The target was a heme-binding protein from Actinomycetota, possibly a single domain of a larger protein. Its site was largely helical, with hydrophobic side chains bordered by charged ones and by a few loop residues. The binder was a 73-residue minibinder. All structures and binding effects described here were computed, and none was measured.

Target sequence: MENVVRVQHHVTYEAAAESLAAGIAKARELGVRAGIVVVDSFGEIVAAAKLDGANPKAWRGGLGKALFASGLGVPTEDFIEKRLKSDDVLYRALSSNPDTFIVPGGFPLRYDGKPVGGVGVSGGHYTDDSKVAKAVADRYAELVAEAGGG

Starting binder sequence: GSGPVRISIGPGSLNPRSAPFYVQDPNFERDPEARARVLRVARSFAAILAEELDVDATVKELPDRVRIDVSPR

Folding the sequences together gives this model.
């Protein structure tokens, strides 16, 4: 046994907040009134915003998508399209069911190829939610690259 | 009602690595084909959860629906 501990990385508040700001800017560009939630690898909320006028359920939707994307390690829309498409009954049961949050709008936040958190966006059309979530994840990836990591 | 199988995550936690999922169909109790579909879907989804989220996922049949119990590995 060579190691008696292991390192687990989590998105920092500073990186989450800056990444969240990029998502907010994207939501405003698209005219989307959204809930945007960033969680760490423990599933704890690190940063979040609910834009004025977003549906009250956007909080829950954002959180659920963030948790699922963090756990999956892939965008929620990729999981639906690639993993579930061959099982039509399961696909239909999940793909438009807000109670599972396995719908577009979730992205992992990655460091060194591994998830260190996730972001979820809800309140708009699934396509717009996905674009906002991607903006958060892309900003985080830029921060990782700037820090010499990744 | 008239819909396909429905899946939901437990009312308390939304964390898919530890919260239970429920698999339901309105005809579960009265229609053996609906019951068979729910069980097949639950087992398929449990297998996917186990693989993709690195969890233990156990299917348990209840009188009116199926539950998938999830815990981190």
């Amino acid at each position: 046994m060579e190691n008696v501990v292991r390192v687990q990385h989590h998105v920092t508040y500073e990186a989450a907040a800056e990444s969240l700001a990029a998502g907010i800017a994207k939501a405003r560009e698209l005219g989307v009134r959204a809930g945007i939630v960033v969680v760490d690898s423990f599933g704890e909320i690190v940063a979040a915003a609910k834009l004025d006028g977003a549906n009250p359920k956007a909080w829950r939707g954002g959180l659920g998508k963030a948790l699922f994307a963090s756990g999956l390690g892939v965008p929620t829309e990729d999981f639906i399209e690639k993993r579930l498409k061959s099982d039509d009954v399961l696909y239909r049961a999940l793909s438009s069911n807000p109670d599972t949050f396995i719908v577009p709008g979730g992205f992992p936040l990655r460091y060194d190829g591994k998830p260190v958190g996730g972001v979820g966006v809800s309140g708009g059309h699934y396509t717009d939610d996905s674009k906002v979530a991607k903006a958060v994840a892309d900003r985080y990836a830029e921060l990782v690259a700037e820090a010499g990591g990744g | 009602g008239s819909g396909p199988v429905r899946i939901s995550i437990g009312p308390g936690s939304l964390n898919p690595r530890s919260a239970p999922f429920y698999v339901q169909d309105p005809n579960f109790e009265r229609d053996p084909e609906a019951r068979a579909r729910v069980l097949r879907v639950a087992r398929s989804f449990a297998a996917i959860l186990a693989e993709e989220l690195d969890v233990d996922a156990t299917v348990k049949e209840l009188p009116d629906r199926v539950r998938i119990d999830v815990s981190p590995r």

In the starting model, the binder's first strand lay against target Ala93, Leu94 and Phe101, and the following loop covered the target helix from Arg60 to Phe68. The binder's helix ran past target Val89 and Leu90 towards Phe79 and Arg83. Each round introduced mutations into the best binder so far, called the reference.

## Round 1: positions 3, 11 and 15

With Gly3 to Ser, Pro11 to Glu and Asn15 to Asp, predicted binding improved. Asp15 settled against target Leu67, which Asn15 had only grazed, and binder Arg17 gained a hydrogen bond to the backbone of target Ser41. Ser3 brushed target Val89, while Glu11 had no lasting partner. A better-seated loop may explain the gain, although no mutation was tested alone. All three were carried forward.

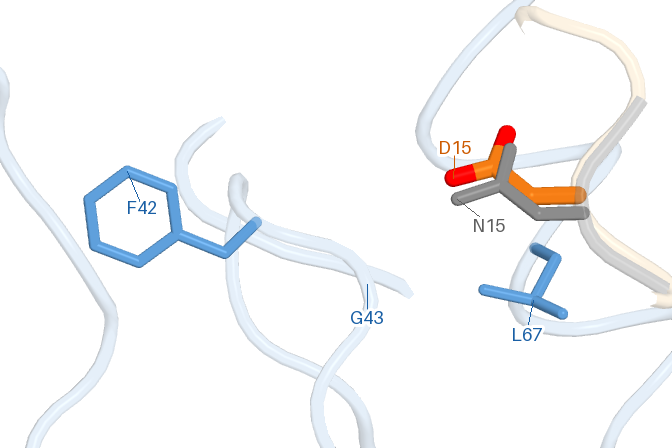
Asn15 to Asp beside target Phe42, Gly43 and Leu67, with the old side chain gray, the new one orange and target residues blue. Dashes in these pictures mark polar contacts in a single prediction; only those that persist from model to model count as bonds in the text.

## Round 2: positions 6 and 52

The complex bearing Arg6 to Lys and Glu52 to Asp was predicted to be tighter than that of the reference. Lys6, like the arginine, only skimmed the target. Asp52 kept the glutamate's packing on target Phe79 and Arg83 and its salt bridge to Arg83. The shorter acid may hold that bridge with less flexibility, but the contacts did not explain the gain. This variant became the reference.

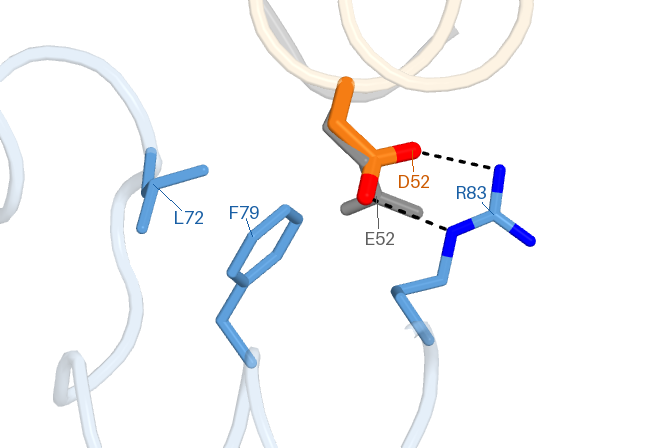
Glu52 to Asp near target Leu72, Phe79 and Arg83.

## Round 3: positions 8, 48 and 51

The variant with Ser8 to Arg, Ile48 to Val and Glu51 to Asp was expected to bind less tightly. Arg8 formed a new salt bridge with target Asp99, and Asp51 still paired with target Arg83, but the smaller Val48 packed on Leu84 in place of Arg83. Binder Ile7 lost its backbone hydrogen bond to target Ala93, and binder Arg40 its salt bridge to target Asp87. These losses apparently outweighed the new charge pair, and the reference stood.

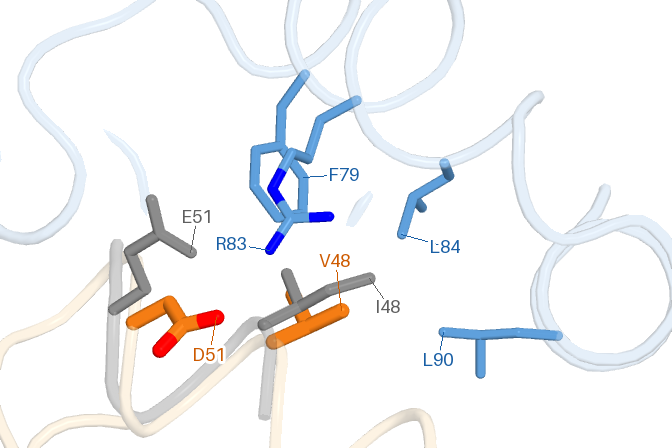
Ile48 to Val and Glu51 to Asp near target Phe79, Arg83, Leu84 and Leu90.

## Round 4: positions 7, 9 and 14

When Ile7 to Val, Ile9 to Leu and Leu14 to Gln were introduced, predicted binding was severely impaired, and no reliable complex emerged. In the reference, Ile7 rested on target Ala93 and Leu94, and Leu14 on target Arg60, Leu63, Gly64 and Phe101. Shrinking one hydrophobic anchor and making another polar could have loosened both strand and loop, though Leu9 may also have contributed. The mutations were dropped.

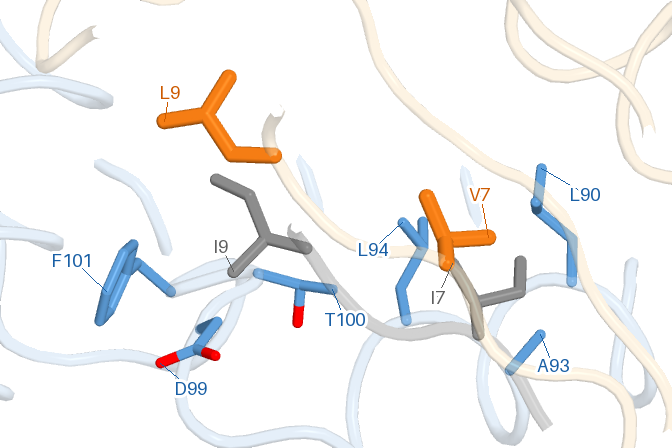
Ile7 to Val and Ile9 to Leu near target Ala93, Leu94, Thr100 and Phe101.

## Round 5: positions 40 and 52

The complex carrying Arg40 to Ala and Asp52 to His was modelled as much looser. Ala40 could not replace the salt bridge to target Asp87, and His52 offered target Arg83 only a hydrogen bond. Binder Arg37 and Val41 also lost packing on target Val89 and Leu90, respectively. Removing charge pairs at two points along the helix probably weakened its hold, and neither mutation was kept.

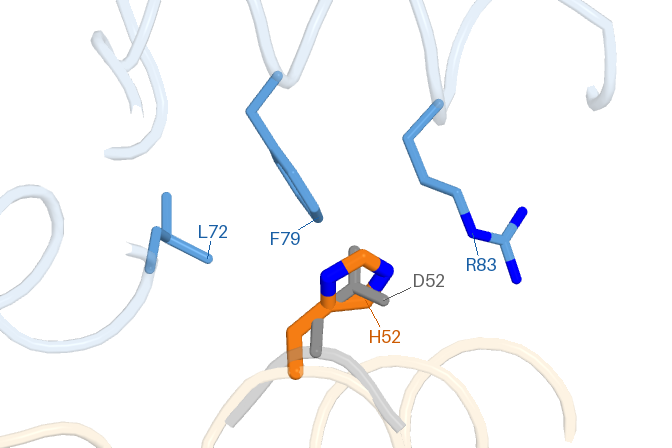
Asp52 to His near target Leu72, Phe79 and Arg83.

## Round 6: positions 45 and 51

The variant with Phe45 to Leu and Glu51 to Gln was predicted to bind more weakly. Phe45 had nestled among target Leu90, Leu94 and Ile102, whereas Leu45 scarcely reached the two leucines. Gln51 reduced a salt bridge with target Arg83 to a hydrogen bond, and binder Ile7 lost its backbone bond to target Ala93. An underfilled hydrophobic patch and the missing charge were both plausible causes. The reference was retained.

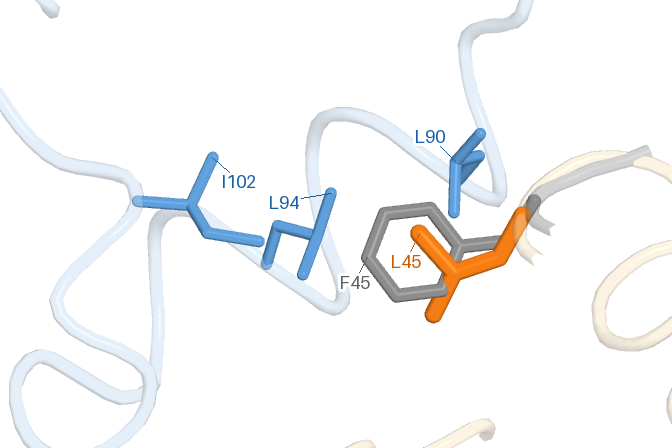
Phe45 to Leu beside target Leu90, Leu94 and Ile102.

## Round 7: positions 40 and 52

Introducing Arg40 to Glu and Asp52 to Ala sharply impaired predicted binding. Glu40 put a like charge near target Asp87 and made no stable contact. Ala52 still touched target Phe79 but no longer engaged Arg83. As in round 5, both salt bridges disappeared together, so their contributions could not be separated. The variant was discarded.

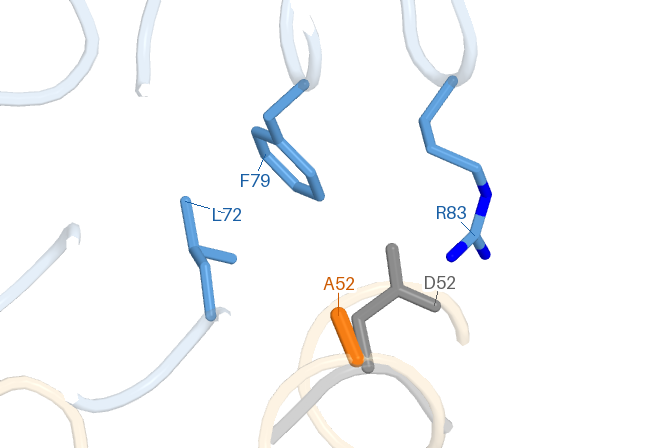
Asp52 to Ala near target Leu72, Phe79 and Arg83.

## Round 8: positions 9 and 52

With Ile9 to Leu and Asp52 to Glu, the complex was expected to be far looser. Glu52 preserved the salt bridge to target Arg83. Leu9 packed on target Phe101, but binder Leu14 lost its own contact with that ring. Since Glu52 had been tolerated in earlier references, suspicion fell more on Leu9, whose different branching may have disturbed the neighboring loop. Neither mutation was adopted.

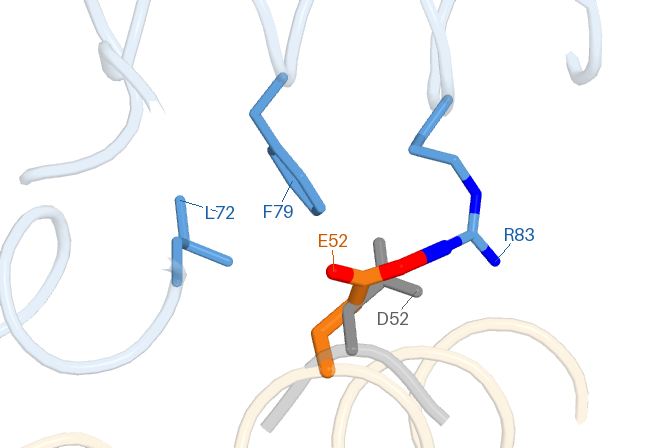
Asp52 to Glu near target Leu72, Phe79 and Arg83.

## Round 9: positions 14 and 20

The variant with Leu14 to Ile and Pro20 to Val was predicted to bind more tightly. Ile14 kept target Arg60, Leu63 and Phe101 as partners and exchanged Gly64 for the more hydrophobic Leu67. Binder Ile9 now packed on Phe101, and the backbone of binder Ser13 hydrogen-bonded to Arg60. Isoleucine seemed to fit this surface well, although Val20, which like the proline stayed clear of the target, may have helped indirectly. Both entered the reference.

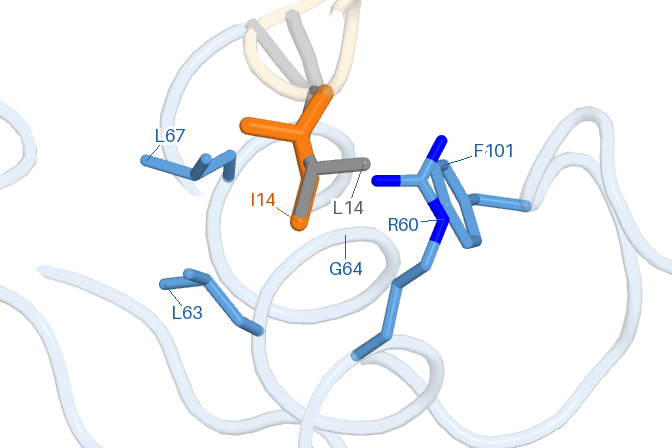
Leu14 to Ile among target Arg60, Leu63, Gly64, Leu67 and Phe101.

## Round 10: positions 1, 10 and 45

When Gly1 to Tyr, Gly10 to Gln and Phe45 to Ile were combined, predicted binding fell steeply. The binder adopted a different pose, with Ile45 on target Phe101, away from the patch that Phe45 had filled. Neither Tyr1 nor Gln10 held a contact. Loss of the aromatic anchor, or of the loop flexibility allowed by Gly10, could have caused the move. The reference was unchanged.

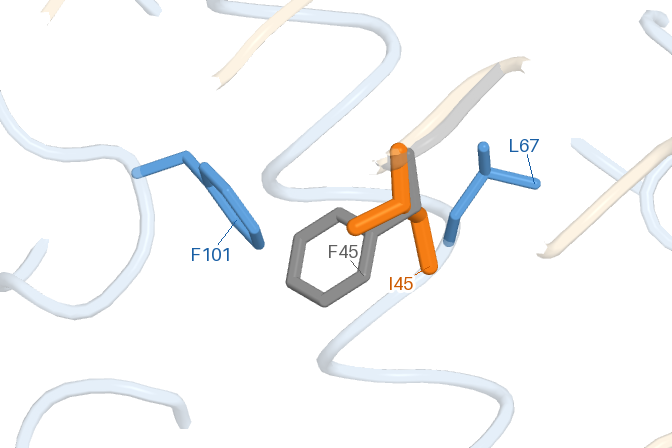
Phe45 to Ile near target Leu67 and Phe101, with the old binder superimposed on the new pose.

## Round 11: positions 2 and 45

The complex bearing Ser2 to Ala and Phe45 to His was predicted to be much looser and could not be modelled with confidence. Ser2 had made no lasting contact, which left His45 the likelier cause. Its smaller, polar ring would be a poor match for target Leu90, Leu94 and Ile102. Both mutations were set aside.

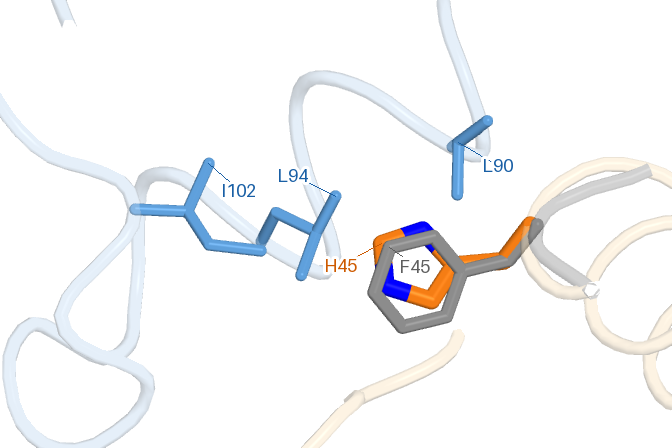
Phe45 to His beside target Leu90, Leu94 and Ile102, with the variant superimposed on the earlier pose.

## Round 12: positions 6, 15 and 52

The variant with Lys6 to Tyr, Asp15 to Asn and Asp52 to Tyr was expected to bind less tightly. Tyr6 remained peripheral. Tyr52 spread over target Gly71, Leu72 and Phe79, but its link to Arg83 became a hydrogen bond. Asn15 left target Leu67, and binder Ile14 lost both Leu63 and Leu67. The added aromatic packing apparently did not repay the lost charge pair and loop contacts, so the reference stayed.

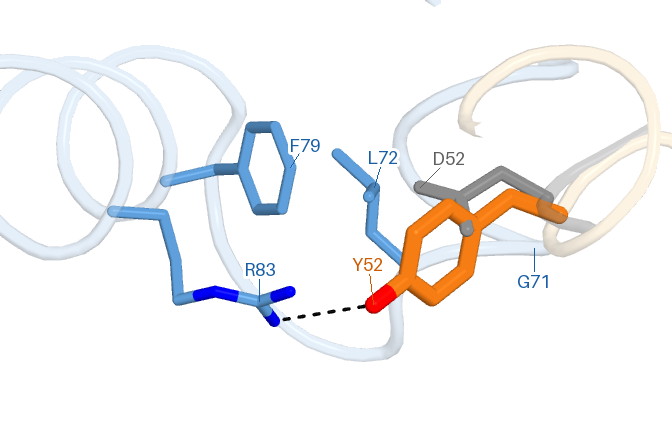
Asp52 to Tyr near target Gly71, Leu72, Phe79 and Arg83, with the old binder superimposed on the new pose.

## Round 13: positions 14, 16 and 49

Introducing Ile14 to Phe, Pro16 to Lys and Leu49 to Met greatly impaired predicted binding. The pose shifted, leaving Phe14 and Met49 without stable contacts. Lys16 merely brushed target Gln8, whereas Pro16 had sat on target Leu67 and Phe68, which binder Ile9 now covered. The loop probably could not accommodate the added bulk or charge. None of the three was kept.

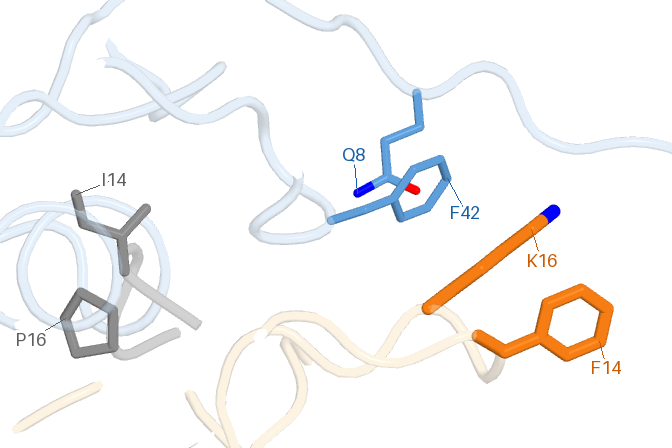
Ile14 to Phe and Pro16 to Lys with target Gln8 and Phe42, the old binder superimposed on the new pose.

## Round 14: positions 40 and 44

With Arg40 to Lys and Ser44 to Val, the complex was predicted to be far looser, and no dependable pose was found. Lysine kept the charge but may have lacked arginine's reach and hydrogen-bonding geometry towards target Asp87. Valine, which is less suited to helices, also placed a nonpolar group where Ser44 had bordered that acid. Either could have been responsible, and both were dropped.

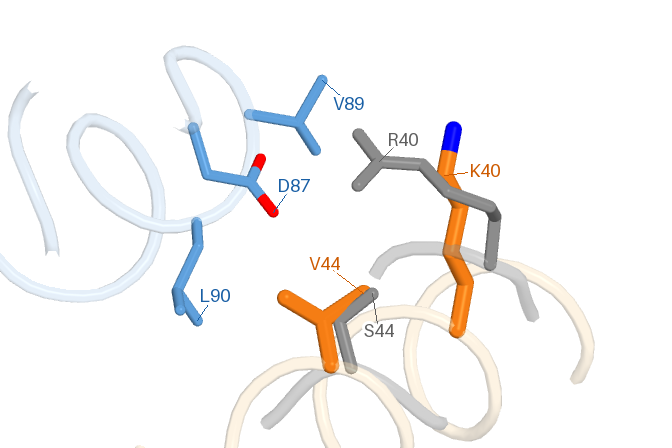
Arg40 to Lys and Ser44 to Val near target Asp87, Val89 and Leu90.

## Round 15: positions 2 and 17

The variant with Ser2 to Asp and Arg17 to Val was modelled as a weaker binder. Asp2 grazed target Arg92, while Val17 lost the arginine's light contacts with target Ser41, Gly43 and Leu67. The pose shifted, and the bond from binder Ser13 to target Arg60 disappeared. Arg17 may have helped position the loop, although such slight contacts hardly explained the shift. The reference was retained.

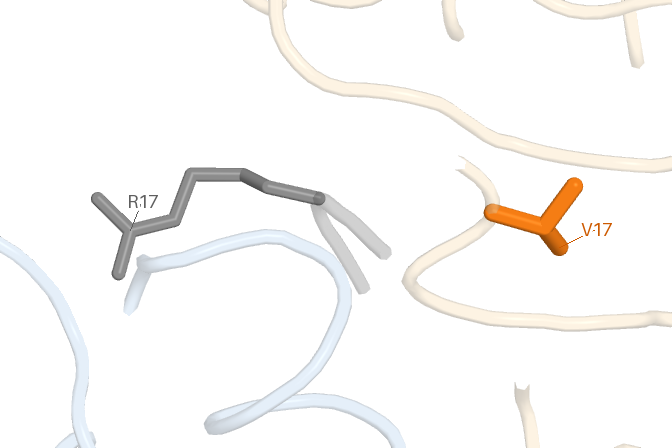
Arg17 to Val, with the old binder superimposed on the new pose and no target residue close enough to be drawn.

## Round 16: positions 41 and 45

When Val41 to Phe and Phe45 to Tyr were introduced, predicted binding was heavily impaired, with no credible pose. Val41 had fitted against target Val89 and Leu90, one helical turn from Phe45. A large ring there probably crowded the interface, while the tyrosine hydroxyl would have faced a nonpolar patch. The pair was discarded.

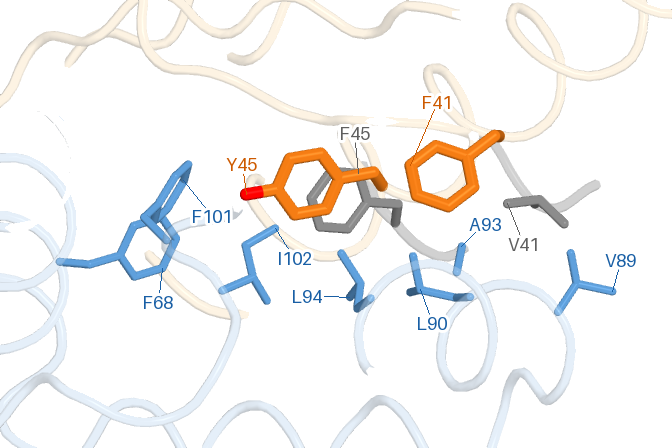
Val41 to Phe and Phe45 to Tyr near target Val89, Leu90, Leu94 and Ile102.

## Round 17: positions 2, 40 and 51

The complex bearing Ser2 to Met, Arg40 to Met and Glu51 to Gln was expected to be much looser. Neither methionine engaged the target, so the salt bridge to target Asp87 was lost, and Gln51 only hydrogen-bonded to target Arg83. Binder Val5 and Arg37 also left target Val89. A new hydrogen bond from binder Ser44 to Asp87 seemed insufficient compensation, and the reference stood.

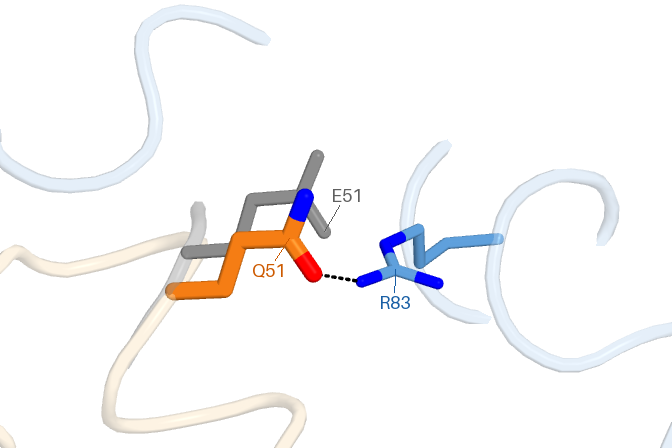
Glu51 to Gln beside target Arg83.

## The resulting design

The best design was that of round 9, which combined Gly3 to Ser, Arg6 to Lys, Pro11 to Glu, Leu14 to Ile, Asn15 to Asp, Pro20 to Val and Glu52 to Asp. It was predicted to bind far better than the starting binder, with a confidently modelled interface.

Final binder sequence: GSSPVKISIGEGSIDPRSAVFYVQDPNFERDPEARARVLRVARSFAAILAEDLDVDATVKELPDRVRIDVSPR

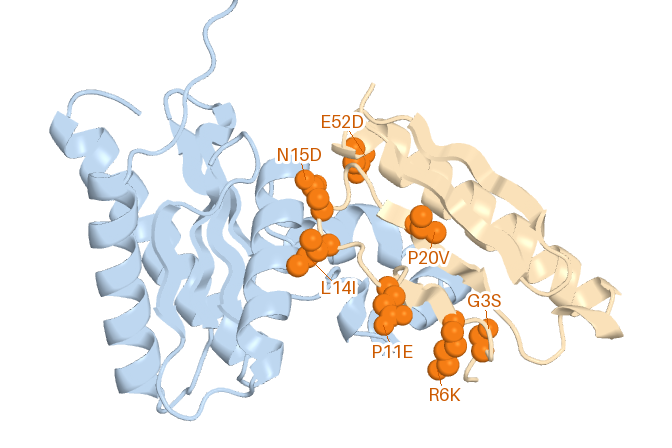
The final complex, with the target pale blue, the binder pale orange and side chains that differ from the start shown as orange spheres.

The predictions favored a closely fitted hydrophobic center. Binder Phe45 lay on target Leu90, Leu94 and Ile102, and every variant replacing it fared worse. Along the same helix, compact Val41 met target Val89 and Leu90, Ile48 met Phe79 and Arg83, and Leu53 met Gly71 and Leu72. On the binder's strand and loop, isoleucines at 7, 9 and 14, together with Asp15 and Pro16, covered the target around Ala93, Phe101 and Leu67, supported by backbone hydrogen bonds.

Around this center, the predictions favored complementary charges: binder Arg40 opposite target Asp87, and acids at binder positions 51 and 52 opposite target Arg83. Because mutations always came in combination, each individual preference remained an inference. On that evidence, a binder for this target should avoid removing these charge pairs, placing smaller or more polar side chains at 45, using leucine at 9, or adding bulk or polarity at 14, 16 and 41.